# Comparing antibody variants against a DUF4440 domain-containing protein

The target is a DUF4440 domain-containing protein: MKELLVTYYKGFAQKANWEQTLDEDFVFIMNDGEPLLGKQAYVKMCRNFCKSYQTMRVNQTIIEGDNAFVLGNYDWILPDGSTQSGNVAEIWKAENGLLKELKIYFHK

The starting antibody Fv, with heavy (H:) and light (L:) chains each numbered sequentially, is: VH: QITLKESGPTLVKPTQTLTLTCTVSGFSLTLLAVHWIRQPPGKALEWLGVIWGSGDTDYNAAFMSRLTITKDNSKNQVVLTMNNMDPVDTATYYCARSLEITPPPAYWGQGTLVTVSS VL: DIQMTQSPSSLSASVGDRVTITCKASQDISQYVAWYQQKPGKAPKLLIYDASKRHTGVPDRFSGSGYGTDFTFTISSLQPEDIATYFCQQDRRIPQTFGQGTKLEIK

Modelled complex:
């Protein structure tokens, strides 16, 4: 779990190879909303989210087995040139050596 | 061991194009971004831009009209190109790598002096 | 762009003195400030990141604090090898921006 998350967050922060950590049947859930199903859909969403500029910080990580909790902060530039910032809780599950599920809770 | 080294030193004439090569070792350019930062004599450091692991770039808006950063992952080389050099561009130029997850440049090359004069 | 304004621009102190340098950001940067040491003819060396975290191998006499716009860097007991210029830097927004530096000298 630890190495998998390090690969993901380092790759995400460096815009490099984070997609390799994800299972093909990856599930993303935001604020207890409708699940986004599949790795390709999640990757597309993330790339659209980051089209302008993104700064990311990992503030805390807690790992127990195949589950993890990460506290982070994100800054990004909206299409209108304004900036948005958010603290986010990220809850991970891994299965068979890949990241299988991410639940996030964010507030602006 | 993480190292970065800039080519040079370089003398260019006004209006000419500057090309600097940063050679890296101890990390992969496919995984970690490289930044370019300069320091004019007696002045503050100026961030120029970054090339990400993906090959995407971001530039300081003040320089983006004349600045290009490229890389060759297999040669461990990052190349800075800056057109239309002016005497005010005289500075020490650094390439640097950030910490792995947080942005501040942590591993710096020794720097290379670029002098722009007639 | 976020301006980083450093104070003082130069400072003279004796070995063993406590040294304090301040930095003010033109807008809120949370804790996203770093502090660097630069000796003549050498590249900057990262000392502090995220306002208060020491980079690996940095002695305990170096510390930082602050949140929002006002940040402080402290050397608790100045050593002869601490002669350098010190910079703050924000890393919340592109372009990253640096303070003008504080030149520290020994009396």

Every verdict on binding rests on a predicted interface, so structures and outcomes alike are computed, not measured.

## Trial 1

The starting Fv is the first template, and it receives H:Asp58→Leu and L:Arg93→Ser. The variant comes out about level in the prediction.

In CDR-H2, H:Leu58 trades a salt bridge with target Lys15 for packing against target Tyr53. In CDR-L3, L:Ser93 still touches target Thr83 but loses arginine's hydrogen bond to it and the salt bridge with target Asp75. These bridges appear dispensable, unless the new packing offsets their loss. The template stays.

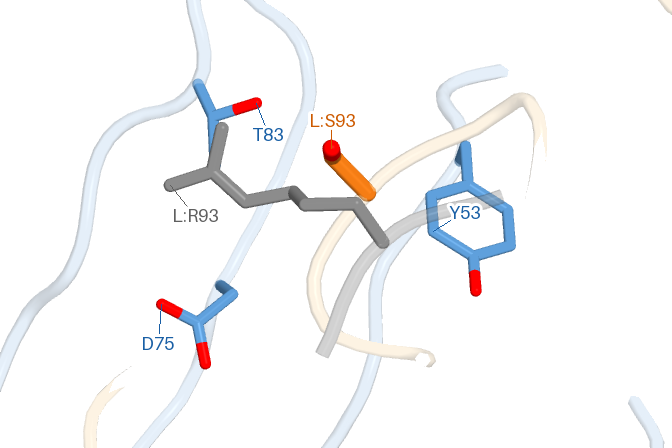
L:Arg93→Ser, with the old side chain gray, the new one orange, and target Tyr53, Asp75 and Thr83 blue. Each close-up shows one of several predicted models, with close polar atoms joined by dashes; the text counts only contacts that most of the models share.

## Trial 2

H:Ser98→Asn and H:Ile101→Val, both in CDR-H3, give a variant predicted to bind far worse.

In the template, H:Ser98 hydrogen-bonds to target Gln14, while H:Ile101 rests against target Tyr9, Lys10 and Val58. Asparagine may crowd the first site and valine underfill the second, but the variant has no reliable modelled placement to confirm either.

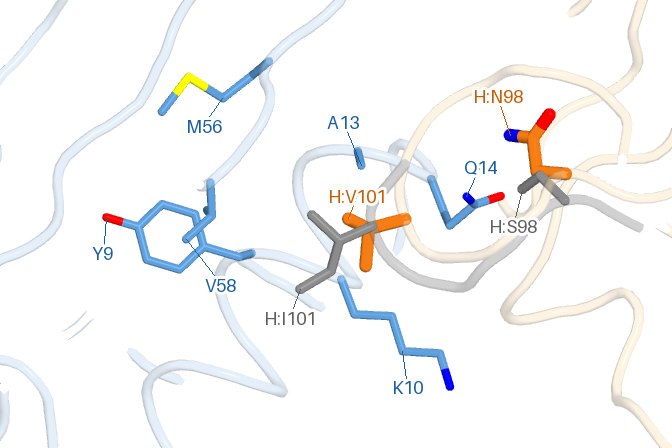
H:Ser98→Asn and H:Ile101→Val near target Tyr9, Lys10, Gln14 and Val58.

## Trial 3

With H:Trp52→Tyr and H:Asp58→Asn in CDR-H2, the Fv underperforms in silico.

H:Trp52 lies against target Gln14 and Lys15, and H:Asp58 pairs with that lysine's charge. The swaps shrink the ring and remove the acid, leaving the new contacts uncertain. Since trial 1 tolerates losing the acid, the tryptophan is the likelier loss.

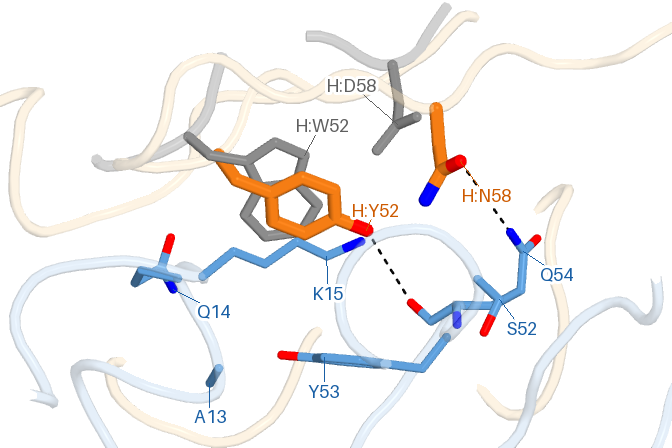
H:Trp52→Tyr and H:Asp58→Asn beside target Gln14, Lys15 and Tyr53.

## Trial 4

This trial combines H:Glu100→Ala with L:Arg93→Tyr and comes out far behind in the prediction.

H:Glu100, in CDR-H3, packs and forms a salt bridge with target Lys10, while its backbone bonds to target Gln14. Alanine cannot keep that charge pair, nor can tyrosine keep the one with target Asp75. No dependable complex emerges, but the earlier tolerance of L:Ser93 points toward the missing glutamate or the tyrosine's bulk.

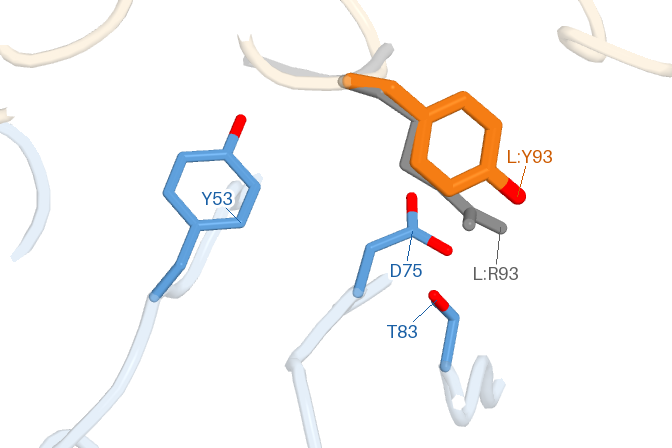
L:Arg93→Tyr laid onto the template's pose, with target Tyr53, Asp75 and Thr83.

## Trial 5

The swaps are H:Gly53→Tyr and L:Arg93→His. By the model, this variant is much less likely to bind.

H:Gly53, in CDR-H2, hydrogen-bonds backbone to backbone with target Gln14. Such a close approach may leave no room for a ring. Histidine, mostly neutral, is also a poor substitute for arginine beside target Asp75. Both ideas are inferences, as the variant's position is unresolved.

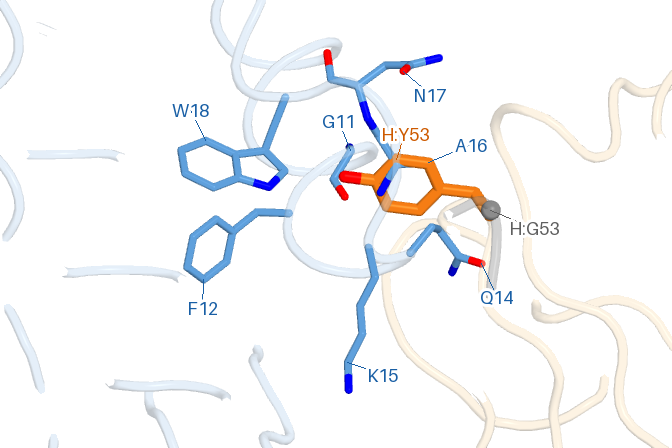
H:Gly53→Tyr superimposed on the template's pose, near target Gln14, Lys15, Ala16 and Asn17.

## Trial 6

Pairing H:Ala33→His with H:Gly53→Leu produces an Fv that underperforms heavily in silico.

H:Ala33, in CDR-H1, holds target Gln14 through its backbone, as H:Gly53 does. Larger residues retain those backbone groups but could push them out of reach. The model offers no trustworthy arrangement in which to check this.

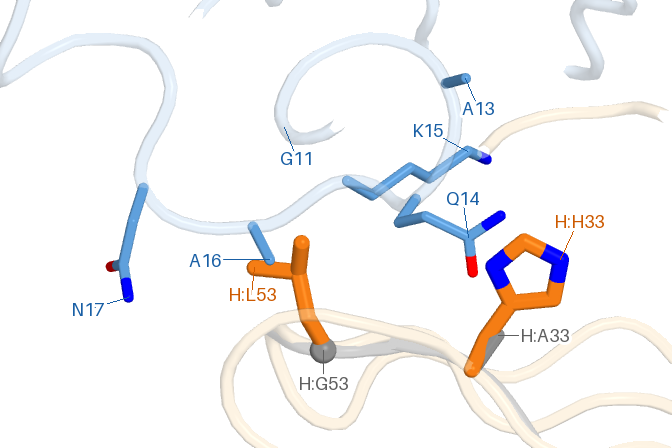
H:Ala33→His and H:Gly53→Leu laid onto the template's pose, around target Ala13, Gln14 and Lys15.

## Trial 7

Next come H:Trp52→Ser and H:Ser98→Tyr. The result is predicted to bind far worse.

Both original residues contact target Gln14. One swap strips away a broad aromatic surface, and the other puts a large ring where a small hydroxyl group makes a hydrogen bond. Either could spoil the fit, and the new contacts cannot be assigned.

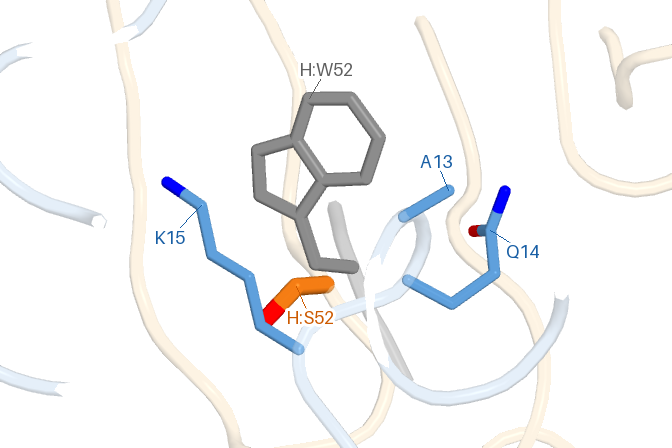
H:Trp52→Ser with target Ala13, Gln14 and Lys15.

## Trial 8

H:Leu31→Tyr and H:Trp52→Pro leave the variant far behind in the prediction.

H:Leu31, in CDR-H1, leans on target Asn17, and the uncertain complex does not show what tyrosine does there. H:Pro52 removes the ring covering target Gln14 and Lys15. It also constrains the backbone next to H:Gly53, which may distort the loop.

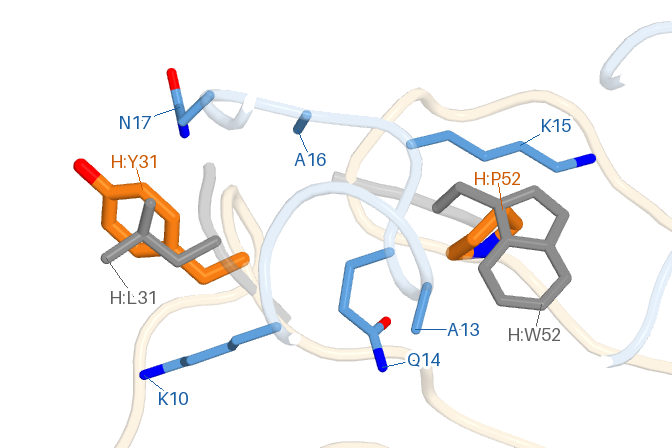
H:Leu31→Tyr and H:Trp52→Pro alongside target Gln14, Lys15 and Asn17.

## Trial 9

Here the template receives H:Leu31→Asp and H:Ser54→Asn. The variant is predicted to bind far better.

H:Asp31 gives up leucine's packing against target Asn17 and only grazes target Lys10, Gln14 and Ala16. In CDR-H2, H:Asn54 keeps the packing and backbone pairing with target Lys15 but loses serine's side-chain hydrogen bond. These contacts do not explain the gain. An acid may suit this polar, lysine-bearing patch better than leucine, although neither swap is tested alone. Both pass into the new template.

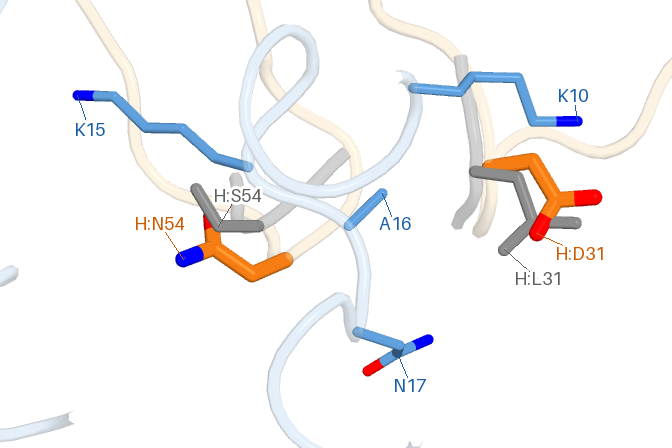
H:Leu31→Asp and H:Ser54→Asn near target Lys10, Lys15, Ala16 and Asn17.

## Trial 10

With H:Asp31→Asn and H:Asp58→Met, the Fv is less likely to bind than its template, by the model.

H:Asn31 gains a hydrogen bond to target Asn17, whereas H:Met58 loses the bridge to target Lys15 and merely brushes target Ser52 and Tyr53. Elsewhere, H:Asp56 and H:Glu100 pick up bridges to the target's lysines, but H:Ile101 leaves target Tyr9. Reduced negative charge or lost packing may outweigh the additions.

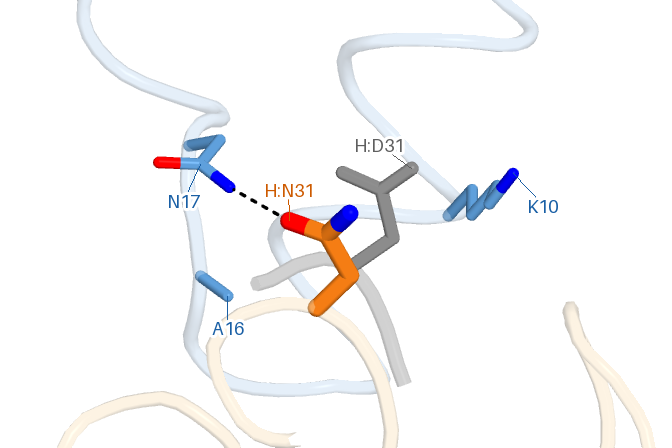
H:Asp31→Asn beside target Lys10, Ala16 and Asn17.

## Trial 11

A variant carrying H:Thr30→Arg and H:Gly53→Glu underperforms by a wide margin in silico.

H:Thr30, in CDR-H1, only skims target Ala16 and Asn17, while H:Gly53 bonds directly to target Gln14. The variant cannot be placed reliably. Crowding at the glycine would fit trials 5 and 6, though arginine could also be unwelcome near the target's lysines.

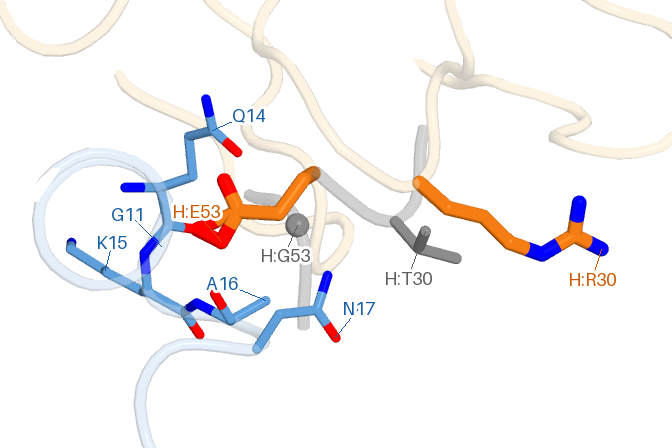
H:Thr30→Arg and H:Gly53→Glu with target Gln14, Lys15, Ala16 and Asn17.

## Trial 12

The neighbouring swaps H:Trp52→Thr and H:Gly53→Tyr come out far behind in the prediction.

In this template, H:Trp52 covers target Gln14, Lys15 and Tyr53, a span too wide for threonine. A ring at the adjacent glycine apparently cannot compensate and may obstruct the backbone bond to target Gln14. The new geometry remains unsettled.

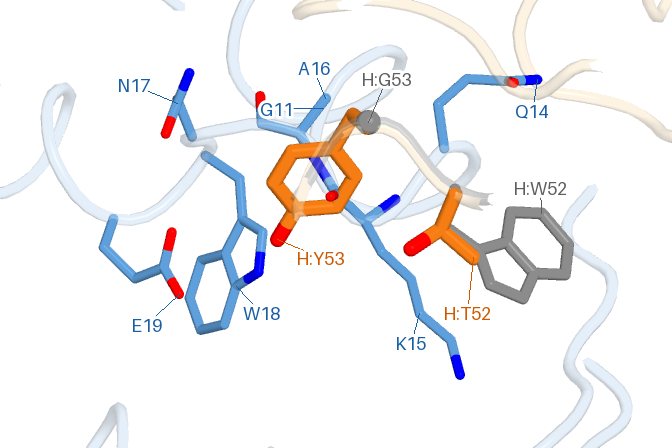
H:Trp52→Thr and H:Gly53→Tyr overlaid on the template's pose, near target Gln14, Lys15 and Asn17.

## Trial 13

H:Trp52→Glu accompanies L:Ile94→Val. By the model, binding becomes much less likely.

L:Ile94, in CDR-L3, sits against target Tyr53, and valine shortens it slightly. Replacing tryptophan is the more drastic change. Although no credible complex is available, the result suggests that an acid near target Lys15 cannot stand in for aromatic packing.

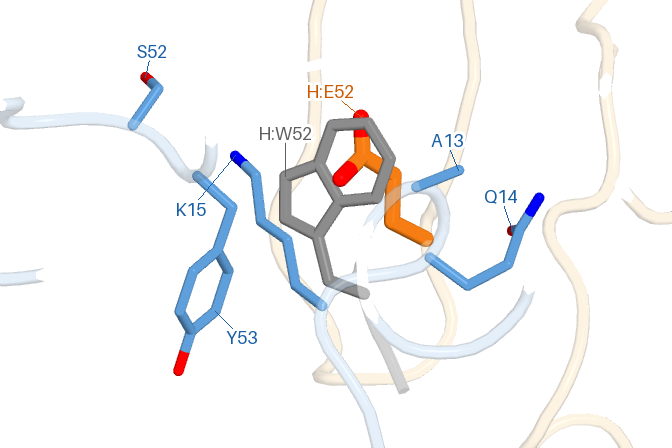
H:Trp52→Glu among target Gln14, Lys15 and Tyr53.

## Trial 14

The light chain takes L:Ser30→Asn and L:Asp91→Asn, and the variant outperforms the template in silico.

In CDR-L1, L:Asn30 lightly touches target Asp75 and Ser85, where serine has no steady contact. In CDR-L3, L:Asn91 replaces a salt bridge to target Arg57 with backbone and side-chain hydrogen bonds. A neutral amide may suffice because L:Asp50 already offers that arginine a countercharge. H:Pro103 also gains packing against target Tyr53, and L:Arg93 against target Ile77. Both swaps join the template, their separate contributions unknown.

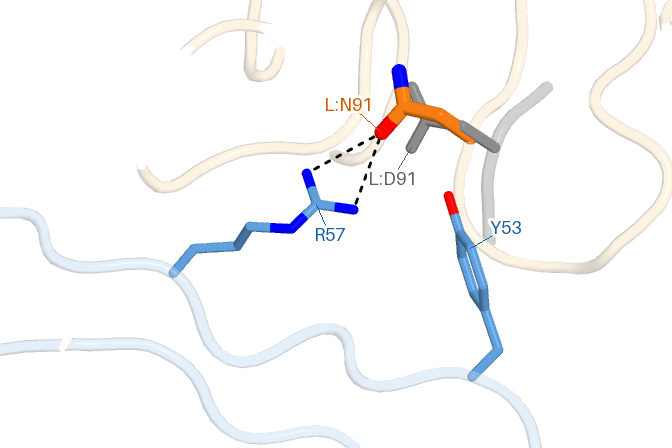
L:Asp91→Asn with target Tyr53 and Arg57.

## Trial 15

Adding H:Ile101→Phe and L:Lys53→Thr puts the variant ahead in the prediction.

In this template H:Ile101 packs against target Tyr9, whereas H:Phe101 reaches target Lys10 too, and H:Glu100 regains its bridge to that lysine. A phenyl ring plausibly suits a surface of tyrosine ring and lysine methylenes. In CDR-L2, L:Thr53 sheds faint contacts with target Val58 and Asn59, and removing the positive charge could also contribute. The template takes both swaps.

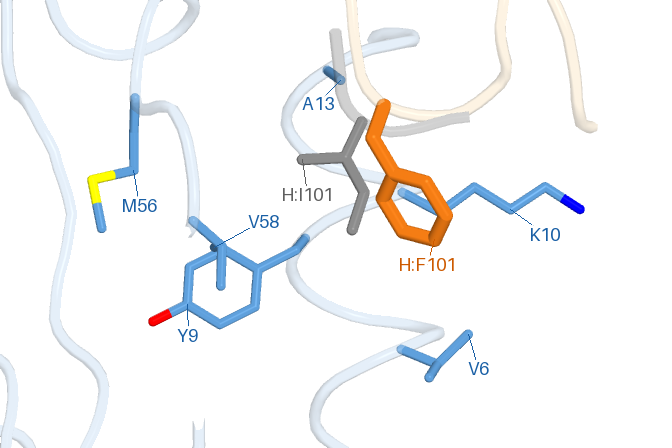
H:Ile101→Phe near target Val6, Tyr9, Lys10 and Ala13.

## Trial 16

With H:Asp58→Tyr and H:Phe101→Val, the Fv is predicted to bind far worse.

H:Tyr58 packs against target Ser52 and Ile77, while H:Asp56 takes over the bridge to target Lys15. H:Val101 retains target Lys10 but loses target Tyr9. Target Arg57 also loses its packing with H:Thr102 and its bridge with L:Asp50. As in trial 2, valine may be too small, though the partner swap could share the cost. Neither is kept.

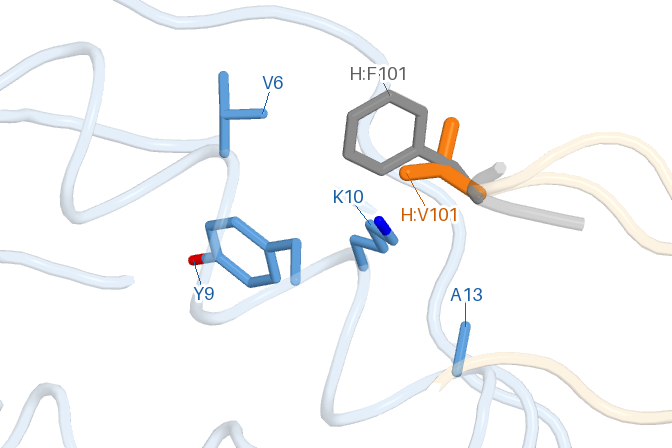
H:Phe101→Val beside target Val6, Tyr9, Lys10 and Ala13.

## What the target wants

The best design in the prediction is that of trial 15, far ahead of the start and with a confidently modelled interface. It carries H:Leu31→Asp, H:Ser54→Asn, H:Ile101→Phe, L:Ser30→Asn, L:Lys53→Thr and L:Asp91→Asn.

Its sequence is: VH: QITLKESGPTLVKPTQTLTLTCTVSGFSLTDLAVHWIRQPPGKALEWLGVIWGNGDTDYNAAFMSRLTITKDNSKNQVVLTMNNMDPVDTATYYCARSLEFTPPPAYWGQGTLVTVSS VL: DIQMTQSPSSLSASVGDRVTITCKASQDINQYVAWYQQKPGKAPKLLIYDASTRHTGVPDRFSGSGYGTDFTFTISSLQPEDIATYFCQQNRRIPQTFGQGTKLEIK

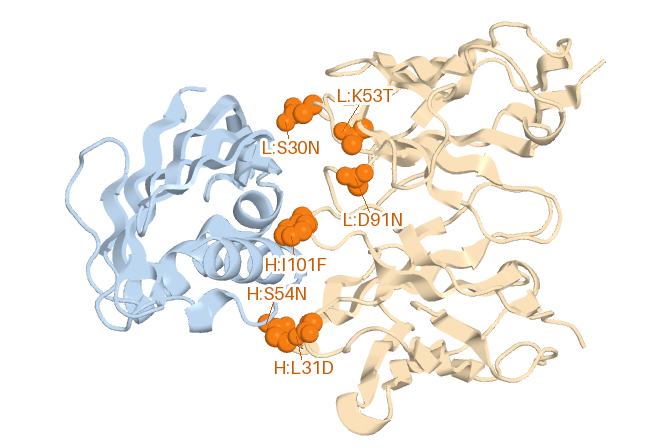
The final complex, with the target pale blue, the binder pale orange and side chains that differ from the start as orange spheres.

All swaps come in pairs, so preferences at single positions are inferences. Around target Gln14 and Lys15, the predictions favor a close fit: the broad ring of H:Trp52, small residues at H:Ala33, H:Gly53 and H:Ser98, and backbone pairing from H:Asn54. They also favor acids nearby, with H:Asp31 hydrogen-bonding to target Asn17 in the final model and H:Glu100 pairing with target Lys10. Against target Tyr9 and Lys10, they prefer a large hydrophobic side chain, H:Phe101.

At target Arg57, the favored arrangement combines the charge of L:Asp50, the neutral amide of L:Asn91, and packing from L:Tyr32, H:Thr102 and H:Pro103. L:Arg92 and L:Arg93 meet target Asp75, although the bridges from L:Arg93 and H:Asp58 appear negotiable.

The predictions argue against replacing H:Trp52, enlarging the small residues around target Gln14, or shrinking H:Phe101 to valine.